# Nanobody substitutions against a Bacillaceae NrdH-redoxin

This site on NrdH-redoxin, a small redox protein from Bacillaceae, posed a problem of mixed chemistry: a binder had to cover hydrophobic side chains on a helix and nearby loops while accommodating the charged and polar groups among them. The starting binder was a 125-residue nanobody. All structures and binding effects here were computed, not measured, and may be mistaken.

Target sequence: MKKEVIIYTTTLCSVCAMVKTFFTNLNIPFQEVNIDFNPLAMVKLVSKTFRLTVPQTNINGEWVFGFNPGLMLEKWNALIK

Starting nanobody: QVQLVESGGGSVQAGGSLRLSCAASGQTSSIYLMGWFRQAPGKEREGVAALETSDGKPYYADSVKGRFTVSLDNAKNTVYLQMNSLKPEDTALYYCAALDPKRGLGSGNSLSAYWGQGTQVTVSA

Folding the sequences together gives this model.
């Protein structure tokens, strides 16, 4: 099964950089969606989560908001069952 | 600039209904999403319902699905929240919000939105 990490960011978001560094240091690949230049992605993100802050990270379909390394690792280690 | 004015709040008994209105004025052509957030004392602000302004496609928080309906009157640039089967836990200050994607091109970790002043909804047991 393919595990996916998608991180929704803005360009100058320092907390977003912390999330990216966390996954990079663990050698976990991720996709970044920078919503500064993608207004439709921003609208769809907010319509799904009702959150107006970044980062918002989707890990195998589960959402983690902000920098929460314990929850990020928990969701990453969970197998799709 | 966009101005949002809410109305329709009030006090009702559990099981009752209220209809909130949010009138938008100003440069509204760039607003892609409009919706409702609420905040109860001592709690974080949470999303309630929203719709895409292009076609009125609605989105709801799980806690209000089947009870609340969001709708848009394009001619008046007004979004409504019909709240039925109200419960005491729906008591909160309800805010209208409008998302302009161009304002989301900011720095930091927050997206920009236009906000109204809020309208109080109180549901007694």
């Amino acid at each position: 099964m393919k595990k996916e990490v998608i991180i929704y960011t803005t360009t100058l978001c320092s907390v977003c950089a912390m999330v990216k560094t966390f996954f990079t240091n663990l050698n976990i690949p991720f996709q970044e969606v920078n919503i500064d230049f993608n207004p439709l992605a921003m609208v769809k993100l907010v319509s799904k989560t009702f959150r107006l802050t970044v980062p918002q990270t989707n890990i195998n379909g589960e959402w983690v908001f902000g920098f929460n390394p314990g929850l990020m690792l928990e969701k990453w280690n969970a197998l799709i069952k | 600039q966009v101005q949002l004015v809410e109305s329709g709040g009030g006090s009702v008994q559990a099981g009752g209904s209220l209809r909130l209105s949010c009138a938008a004025s100003g440069q509204t052509s760039s607003i892609y999403l409009m919706g409702w957030f609420r905040q109860a004392p001592g709690k974080e602000r949470e999303g309630v319902a929203a719709l895409e302004t292009s076609d009125g496609k609605p989105y709801y928080a799980d806690s209000v699905k089947g009870r609340f309906t969001v709708s848009l009157d394009n001619a008046k640039n007004t979004v409504y929240l019909q709240m039925n089967s109200l419960k005491p836990e729906d008591t909160a200050l309800y805010y209208c919000a409008a998302l302009d994607p161009k304002r989301g091109l900011g720095s930091g970790n927050s997206l920009s939105a236009y906000w109204g002043q809020g309208t109080q909804v109180t549901v007694s047991a």

Numbering runs sequentially along each chain and follows no antibody scheme. Each candidate was made from, and compared with, the reference, meaning the best design up to that point. Substitutions were always in the nanobody.

Candidate 1. Changing leucine 33 to tryptophan in CDR1 was predicted to be advantageous. Leucine had packed against target Val43 and Val46. Tryptophan kept both, reached target Phe50 and hydrogen-bonded to target Ser47, so its broad ring and polar NH apparently suited this mixed patch. This became the reference.

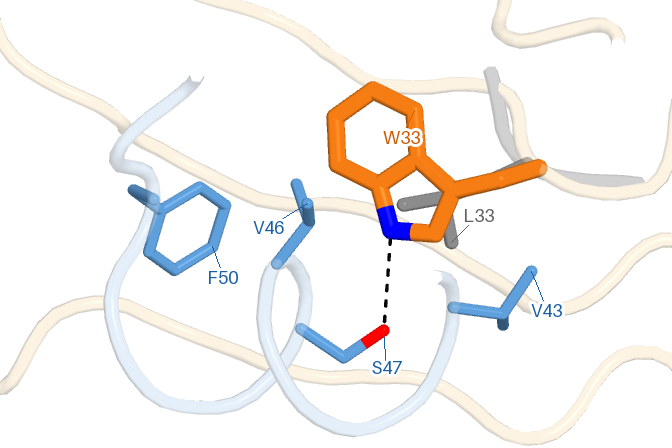
Leucine 33 to tryptophan beside target Val43, Val46, Ser47 and Phe50, with the old side chain gray, the new one orange and target residues blue. Only one of the repeated predictions is pictured each time, with dashes for its possible hydrogen bonds; a bond that most other predictions lack is treated as absent in the text.

Candidate 2. With leucine 111 to isoleucine in CDR3, predicted affinity increased. Isoleucine retained the contacts with target Ile35 and Leu52, including a backbone hydrogen bond to the latter, and added target Met42 and Val54. Moving the branch probably improved the fit to this hydrophobic cluster. The substitution was carried forward.

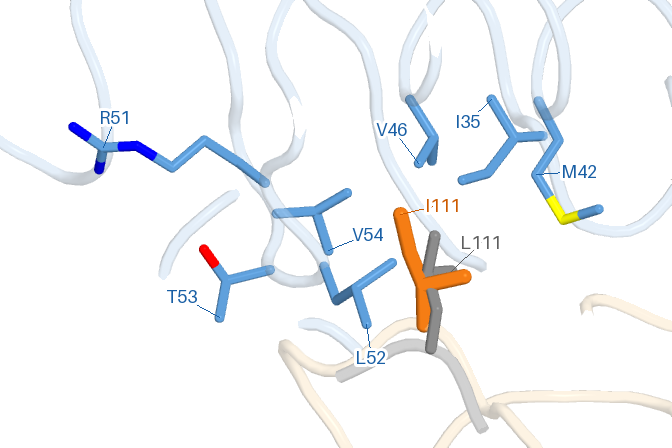
Leucine 111 to isoleucine among target Ile35, Met42, Leu52 and Val54.

Candidate 3. Tyrosine 59 to asparagine in CDR2 was predicted to be tolerated. Asparagine still lay against target Ser47 but lacked tyrosine's hydrogen bond to target Lys44. An unfavorable approach of binder Lys57 to Lys44 also disappeared, possibly compensating. The reference stood.

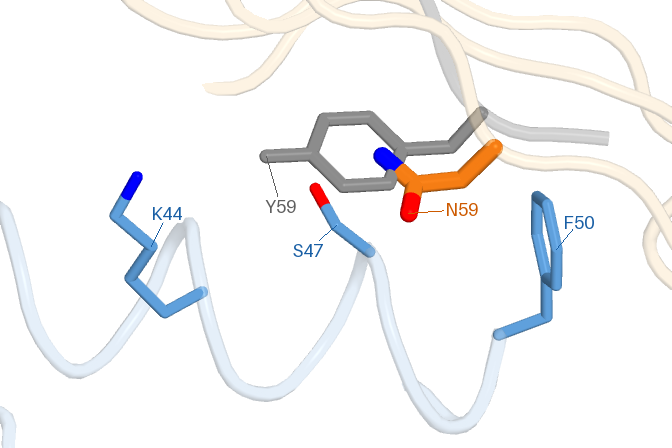
Tyrosine 59 to asparagine near target Lys44, Ser47 and Phe50.

Candidate 4. Lysine 57 to glutamate in CDR2, together with alanine 113 to methionine in CDR3, was superior by the score. Glutamate made no stable target contact but removed a positive charge near target Lys44. Methionine packed against target Leu52, which alanine had only grazed. Relieved repulsion, added hydrophobic contact or both could have been responsible, and the pair entered the reference.

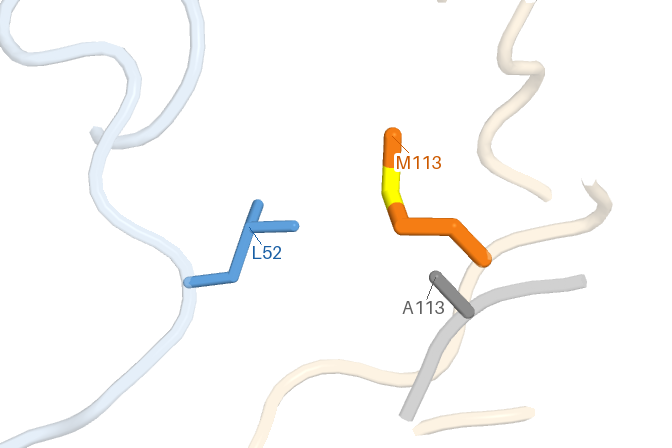
Alanine 113 to methionine beside target Leu52.

Candidate 5. Combining tryptophan 33 to isoleucine with tyrosine 59 to glutamate gave a design predicted to bind more weakly. Both positions lost contact with target Phe50, and their respective hydrogen bonds to target Ser47 and Lys44 went too. Glutamate formed no salt bridge in exchange. The cost could not be assigned to either substitution, and neither was kept.

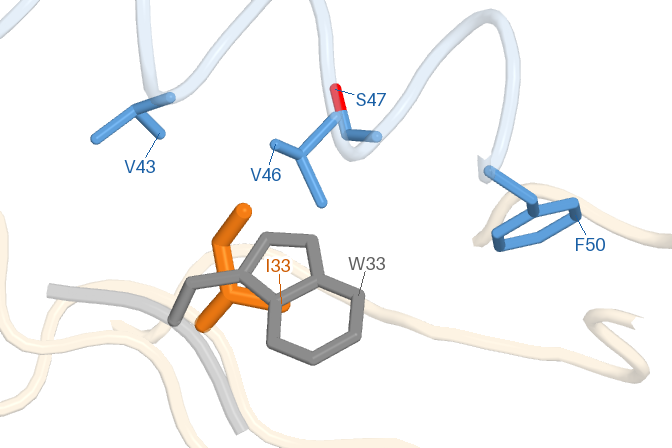
Tryptophan 33 to isoleucine beside target Val43, Val46, Ser47 and Phe50.

Candidate 6. Tyrosine 32 to phenylalanine in CDR1, paired with serine 110 to tyrosine in CDR3, left predicted affinity about the same. Phenylalanine covered target Val43 as tyrosine had, suggesting that the ring sufficed. Tyr110 rested on target Thr53, which serine had scarcely reached, without evident net benefit. The pair was not adopted.

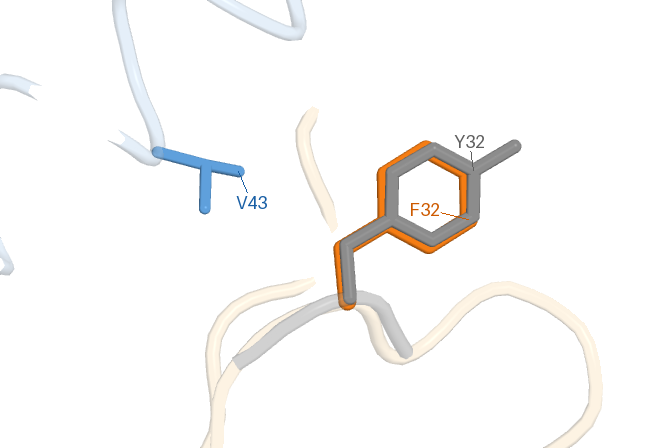
Tyrosine 32 to phenylalanine beside target Val43.

Candidate 7. Isoleucine 111 to tyrosine was predicted to be severely damaging. In the current reference, isoleucine touched target Ile35, Met42, Val46 and Leu52. Tyrosine kept only Ile35 and Leu52 and lost the backbone hydrogen bond to Leu52. The ring was probably too bulky to let the two backbones pair, and isoleucine stayed.

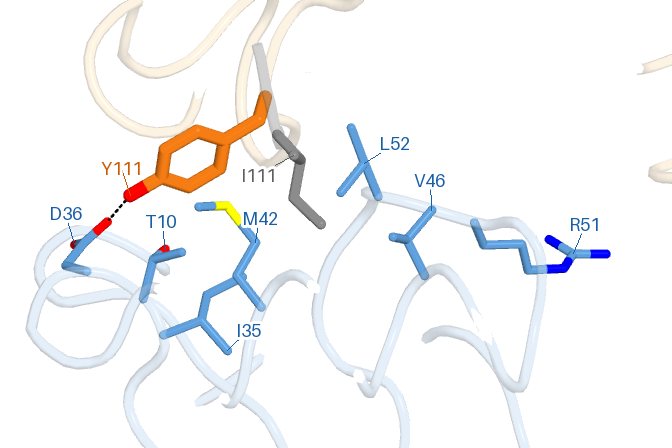
Isoleucine 111 to tyrosine among target Ile35, Met42, Val46 and Leu52.

Candidate 8. Predicted affinity decreased with leucine 99 to lysine in CDR3. Leucine had covered target Met42, Val43 and Val46, whereas lysine touched only Met42. The salt bridge from binder Glu52 to target Lys44 also broke. A charge seemed poorly suited to this nonpolar helix face, and the candidate was dropped.

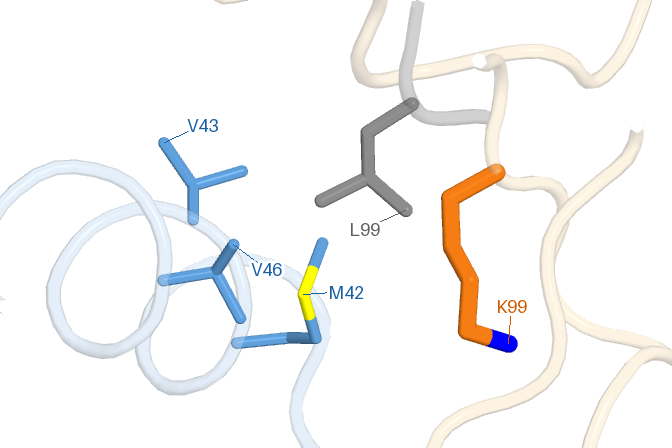
Leucine 99 to lysine against target Met42, Val43 and Val46.

Candidate 9. Tyrosine 59 to phenylalanine was predicted to be harmless. The ring remained on target Ser47 but gave up target Phe50 and, lacking a hydroxyl, the hydrogen bond to target Lys44. Binder Glu57 formed a salt bridge with that lysine, perhaps offsetting the loss. Tyrosine was retained.

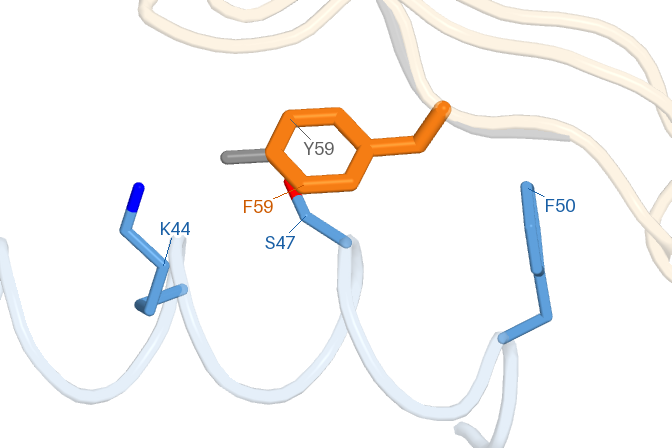
Tyrosine 59 to phenylalanine near target Lys44, Ser47 and Phe50.

Candidate 10. The design carrying isoleucine 111 to threonine was far inferior by the score and was discarded. Threonine held no lasting target contact, losing both the hydrophobic packing and the backbone bond to target Leu52. It branches like isoleucine but is smaller and polar, so branching alone appeared insufficient.

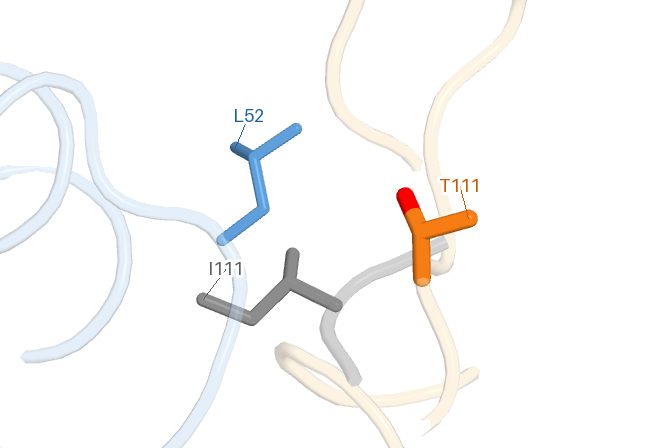
Isoleucine 111 to threonine near target Leu52, with the old binder laid onto the new pose.

Candidate 11. Glycine 108 to lysine in CDR3 made little difference to predicted affinity. The backbone hydrogen bond to target Thr10 survived, and lysine added packing on target Leu12. Binder Gly106, however, lost its backbone bond to target Asp36, which may have cancelled any gain. The reference was unchanged.

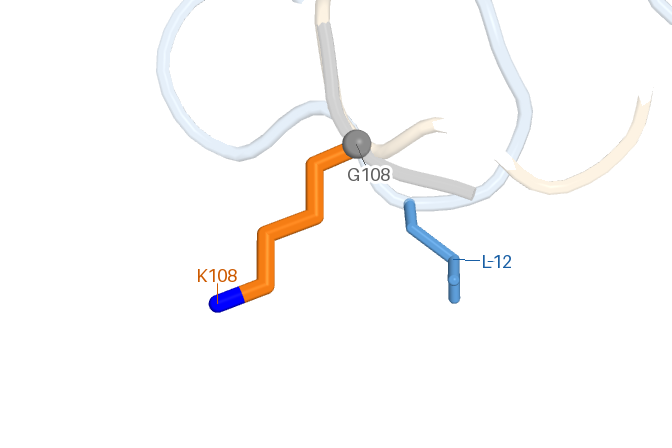
Glycine 108 to lysine beside target Leu12.

Candidate 12. Glycine 104 to threonine in CDR3 was predicted to be tolerated, and was not carried forward. Threonine packed on target Met42, which glycine had only brushed. Meanwhile the Gly106 bond to target Asp36 and the packing of binder Asn109 on target Val54 vanished, suggesting an even trade.

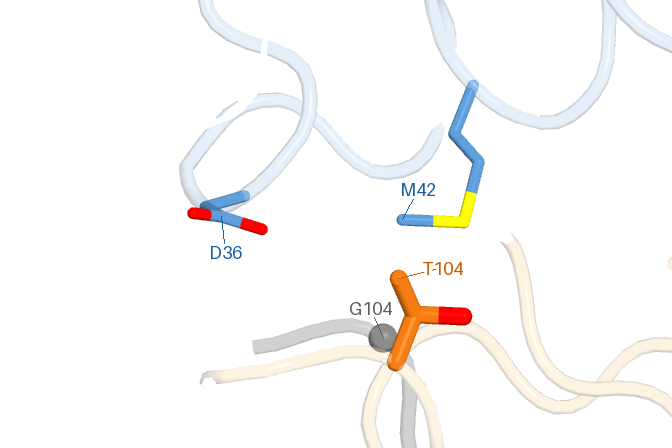
Glycine 104 to threonine near target Asp36 and Met42.

Candidate 13. For leucine 105 to valine in CDR3, the score was essentially level with the reference. The shorter side chain exchanged contact with target Asp36 for target Thr10 and Ile35, and binder Gly106 again lost its bond. This stretch of loop seemed able to settle in more than one way. Leucine remained.

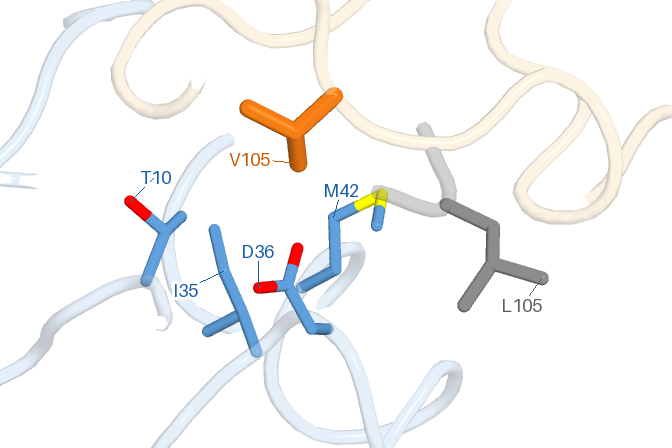
Leucine 105 to valine near target Thr10, Ile35, Asp36 and Met42, with the old binder laid onto the new pose.

Candidate 14. Tyrosine 59 to tryptophan was predicted to be very harmful and was not kept. Tryptophan still packed on target Ser47 and Phe50 but made no hydrogen bond to target Lys44, and binder Glu52 lost its bond to Ser47. Asparagine and phenylalanine had forgone the Lys44 bond without penalty, so bulk was the likelier cause, although the contacts did not fully explain so large a drop.

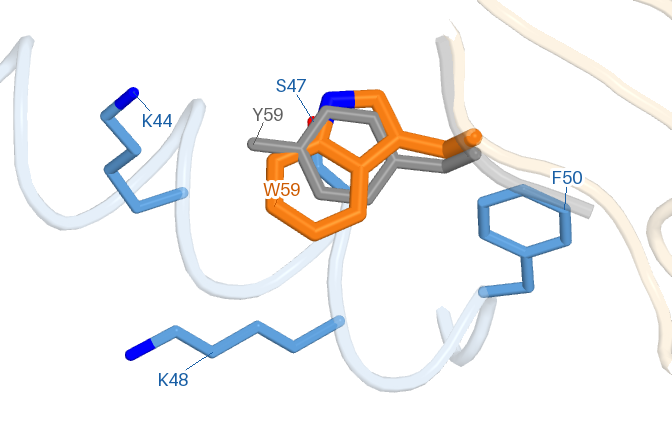
Tyrosine 59 to tryptophan near target Lys44, Ser47, Lys48 and Phe50.

Candidate 15. With leucine 105 to proline and isoleucine 111 to proline, the nanobody was predicted to bind far more weakly. Pro105 all but left target Asp36. Pro111 still touched target Ile35, Met42 and Leu52, but lost Val46 and the backbone bond to Leu52. Proline has no backbone NH and restricts loop shape, so either substitution could have contributed. Both were dropped.

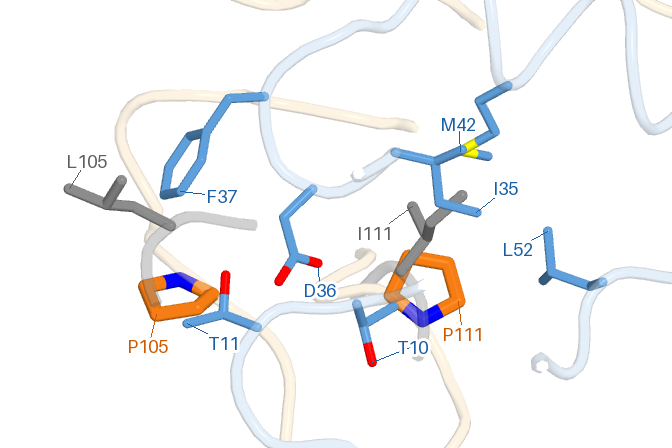
Leucine 105 and isoleucine 111 to proline near target Ile35, Asp36, Met42 and Leu52, with the old binder laid onto the new pose.

Candidate 16. Tryptophan 33 to lysine, with proline 101 to lysine in CDR3, sharply decreased predicted affinity, and the pair was rejected. No reliable binding arrangement emerged, so new contacts could not be read. The original residues had covered target Val43, Val46, Ser47 and Phe50, and target Pro39, respectively. Two positive charges plausibly clashed with this largely nonpolar surface near target Lys44.

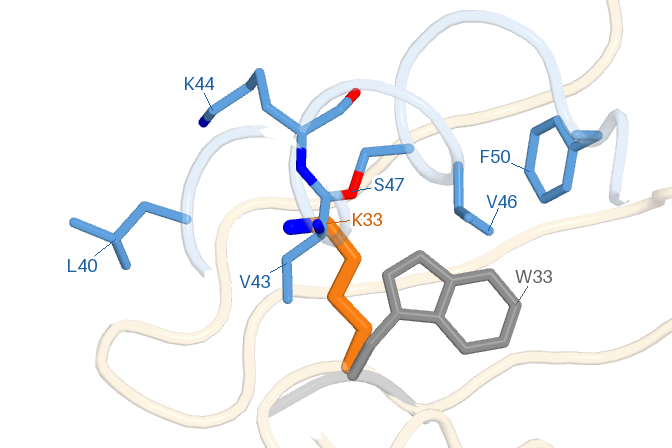
Tryptophan 33 to lysine near target Val43, Lys44, Val46, Ser47 and Phe50, with the variant laid onto the earlier design's pose.

Candidate 17. Tryptophan 33 to alanine was inferior by the score. Alanine only skimmed target Val43 and Ser47, giving up the ring's packing and hydrogen bond. Made alone, this substitution supported the inference that position 33 benefited from a large side chain spanning the patch. Tryptophan stayed.

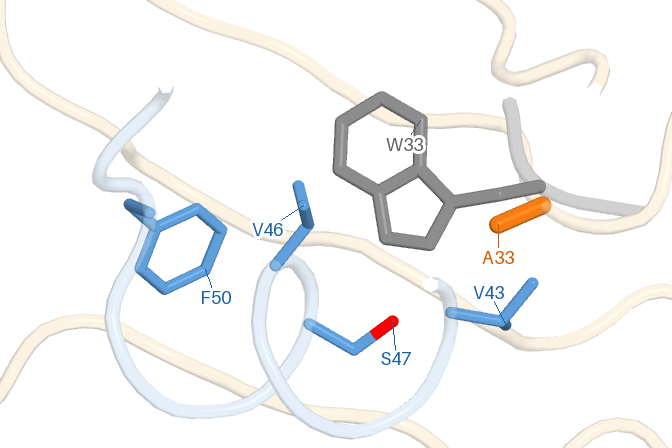
Tryptophan 33 to alanine beside target Val43, Val46, Ser47 and Phe50.

The best design overall was candidate 4, which carried Trp33, Glu57, Ile111 and Met113. It was far superior to the starting nanobody by the score, and its interface was modelled with confidence.

Final nanobody: QVQLVESGGGSVQAGGSLRLSCAASGQTSSIYWMGWFRQAPGKEREGVAALETSDGEPYYADSVKGRFTVSLDNAKNTVYLQMNSLKPEDTALYYCAALDPKRGLGSGNSISMYWGQGTQVTVSA

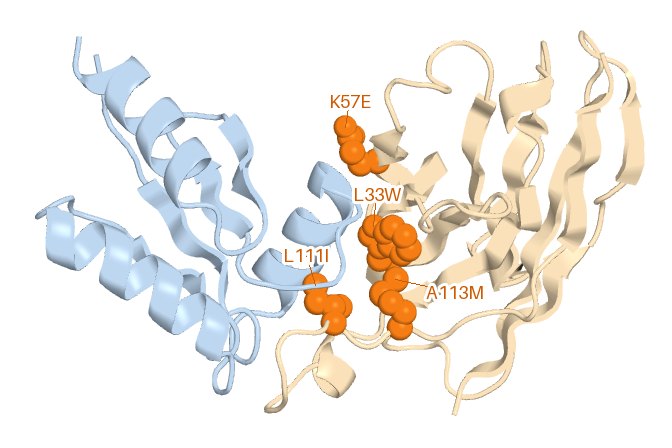
The final complex, with the target pale blue, the binder pale orange and side chains that differ from the start as orange spheres.

The predictions favored a hydrophobic interface carried by three binder positions. Position 33 did best with tryptophan, which spanned target Val43, Val46 and Phe50 and hydrogen-bonded to Ser47. Position 99 favored nonpolar leucine over lysine on the helix face. Position 111 favored isoleucine, fitted among target Ile35, Met42, Val46 and Leu52 with its backbone paired to Leu52.

Around this core, binder framework residues Phe37 and Trp115 packed on target Leu52, and binder Glu52 paired with target Lys44. Glutamate at 57 and methionine at 113 were favored as a pair. Binder positions 32, 104, 105, 108 and 110 accepted some variation, and 59 accepted asparagine or phenylalanine. The predictions argued against positive charge on the hydrophobic helix face, a small residue at 33, tryptophan at 59, and anything at 111 that was bulky, polar or disruptive to the backbone pairing.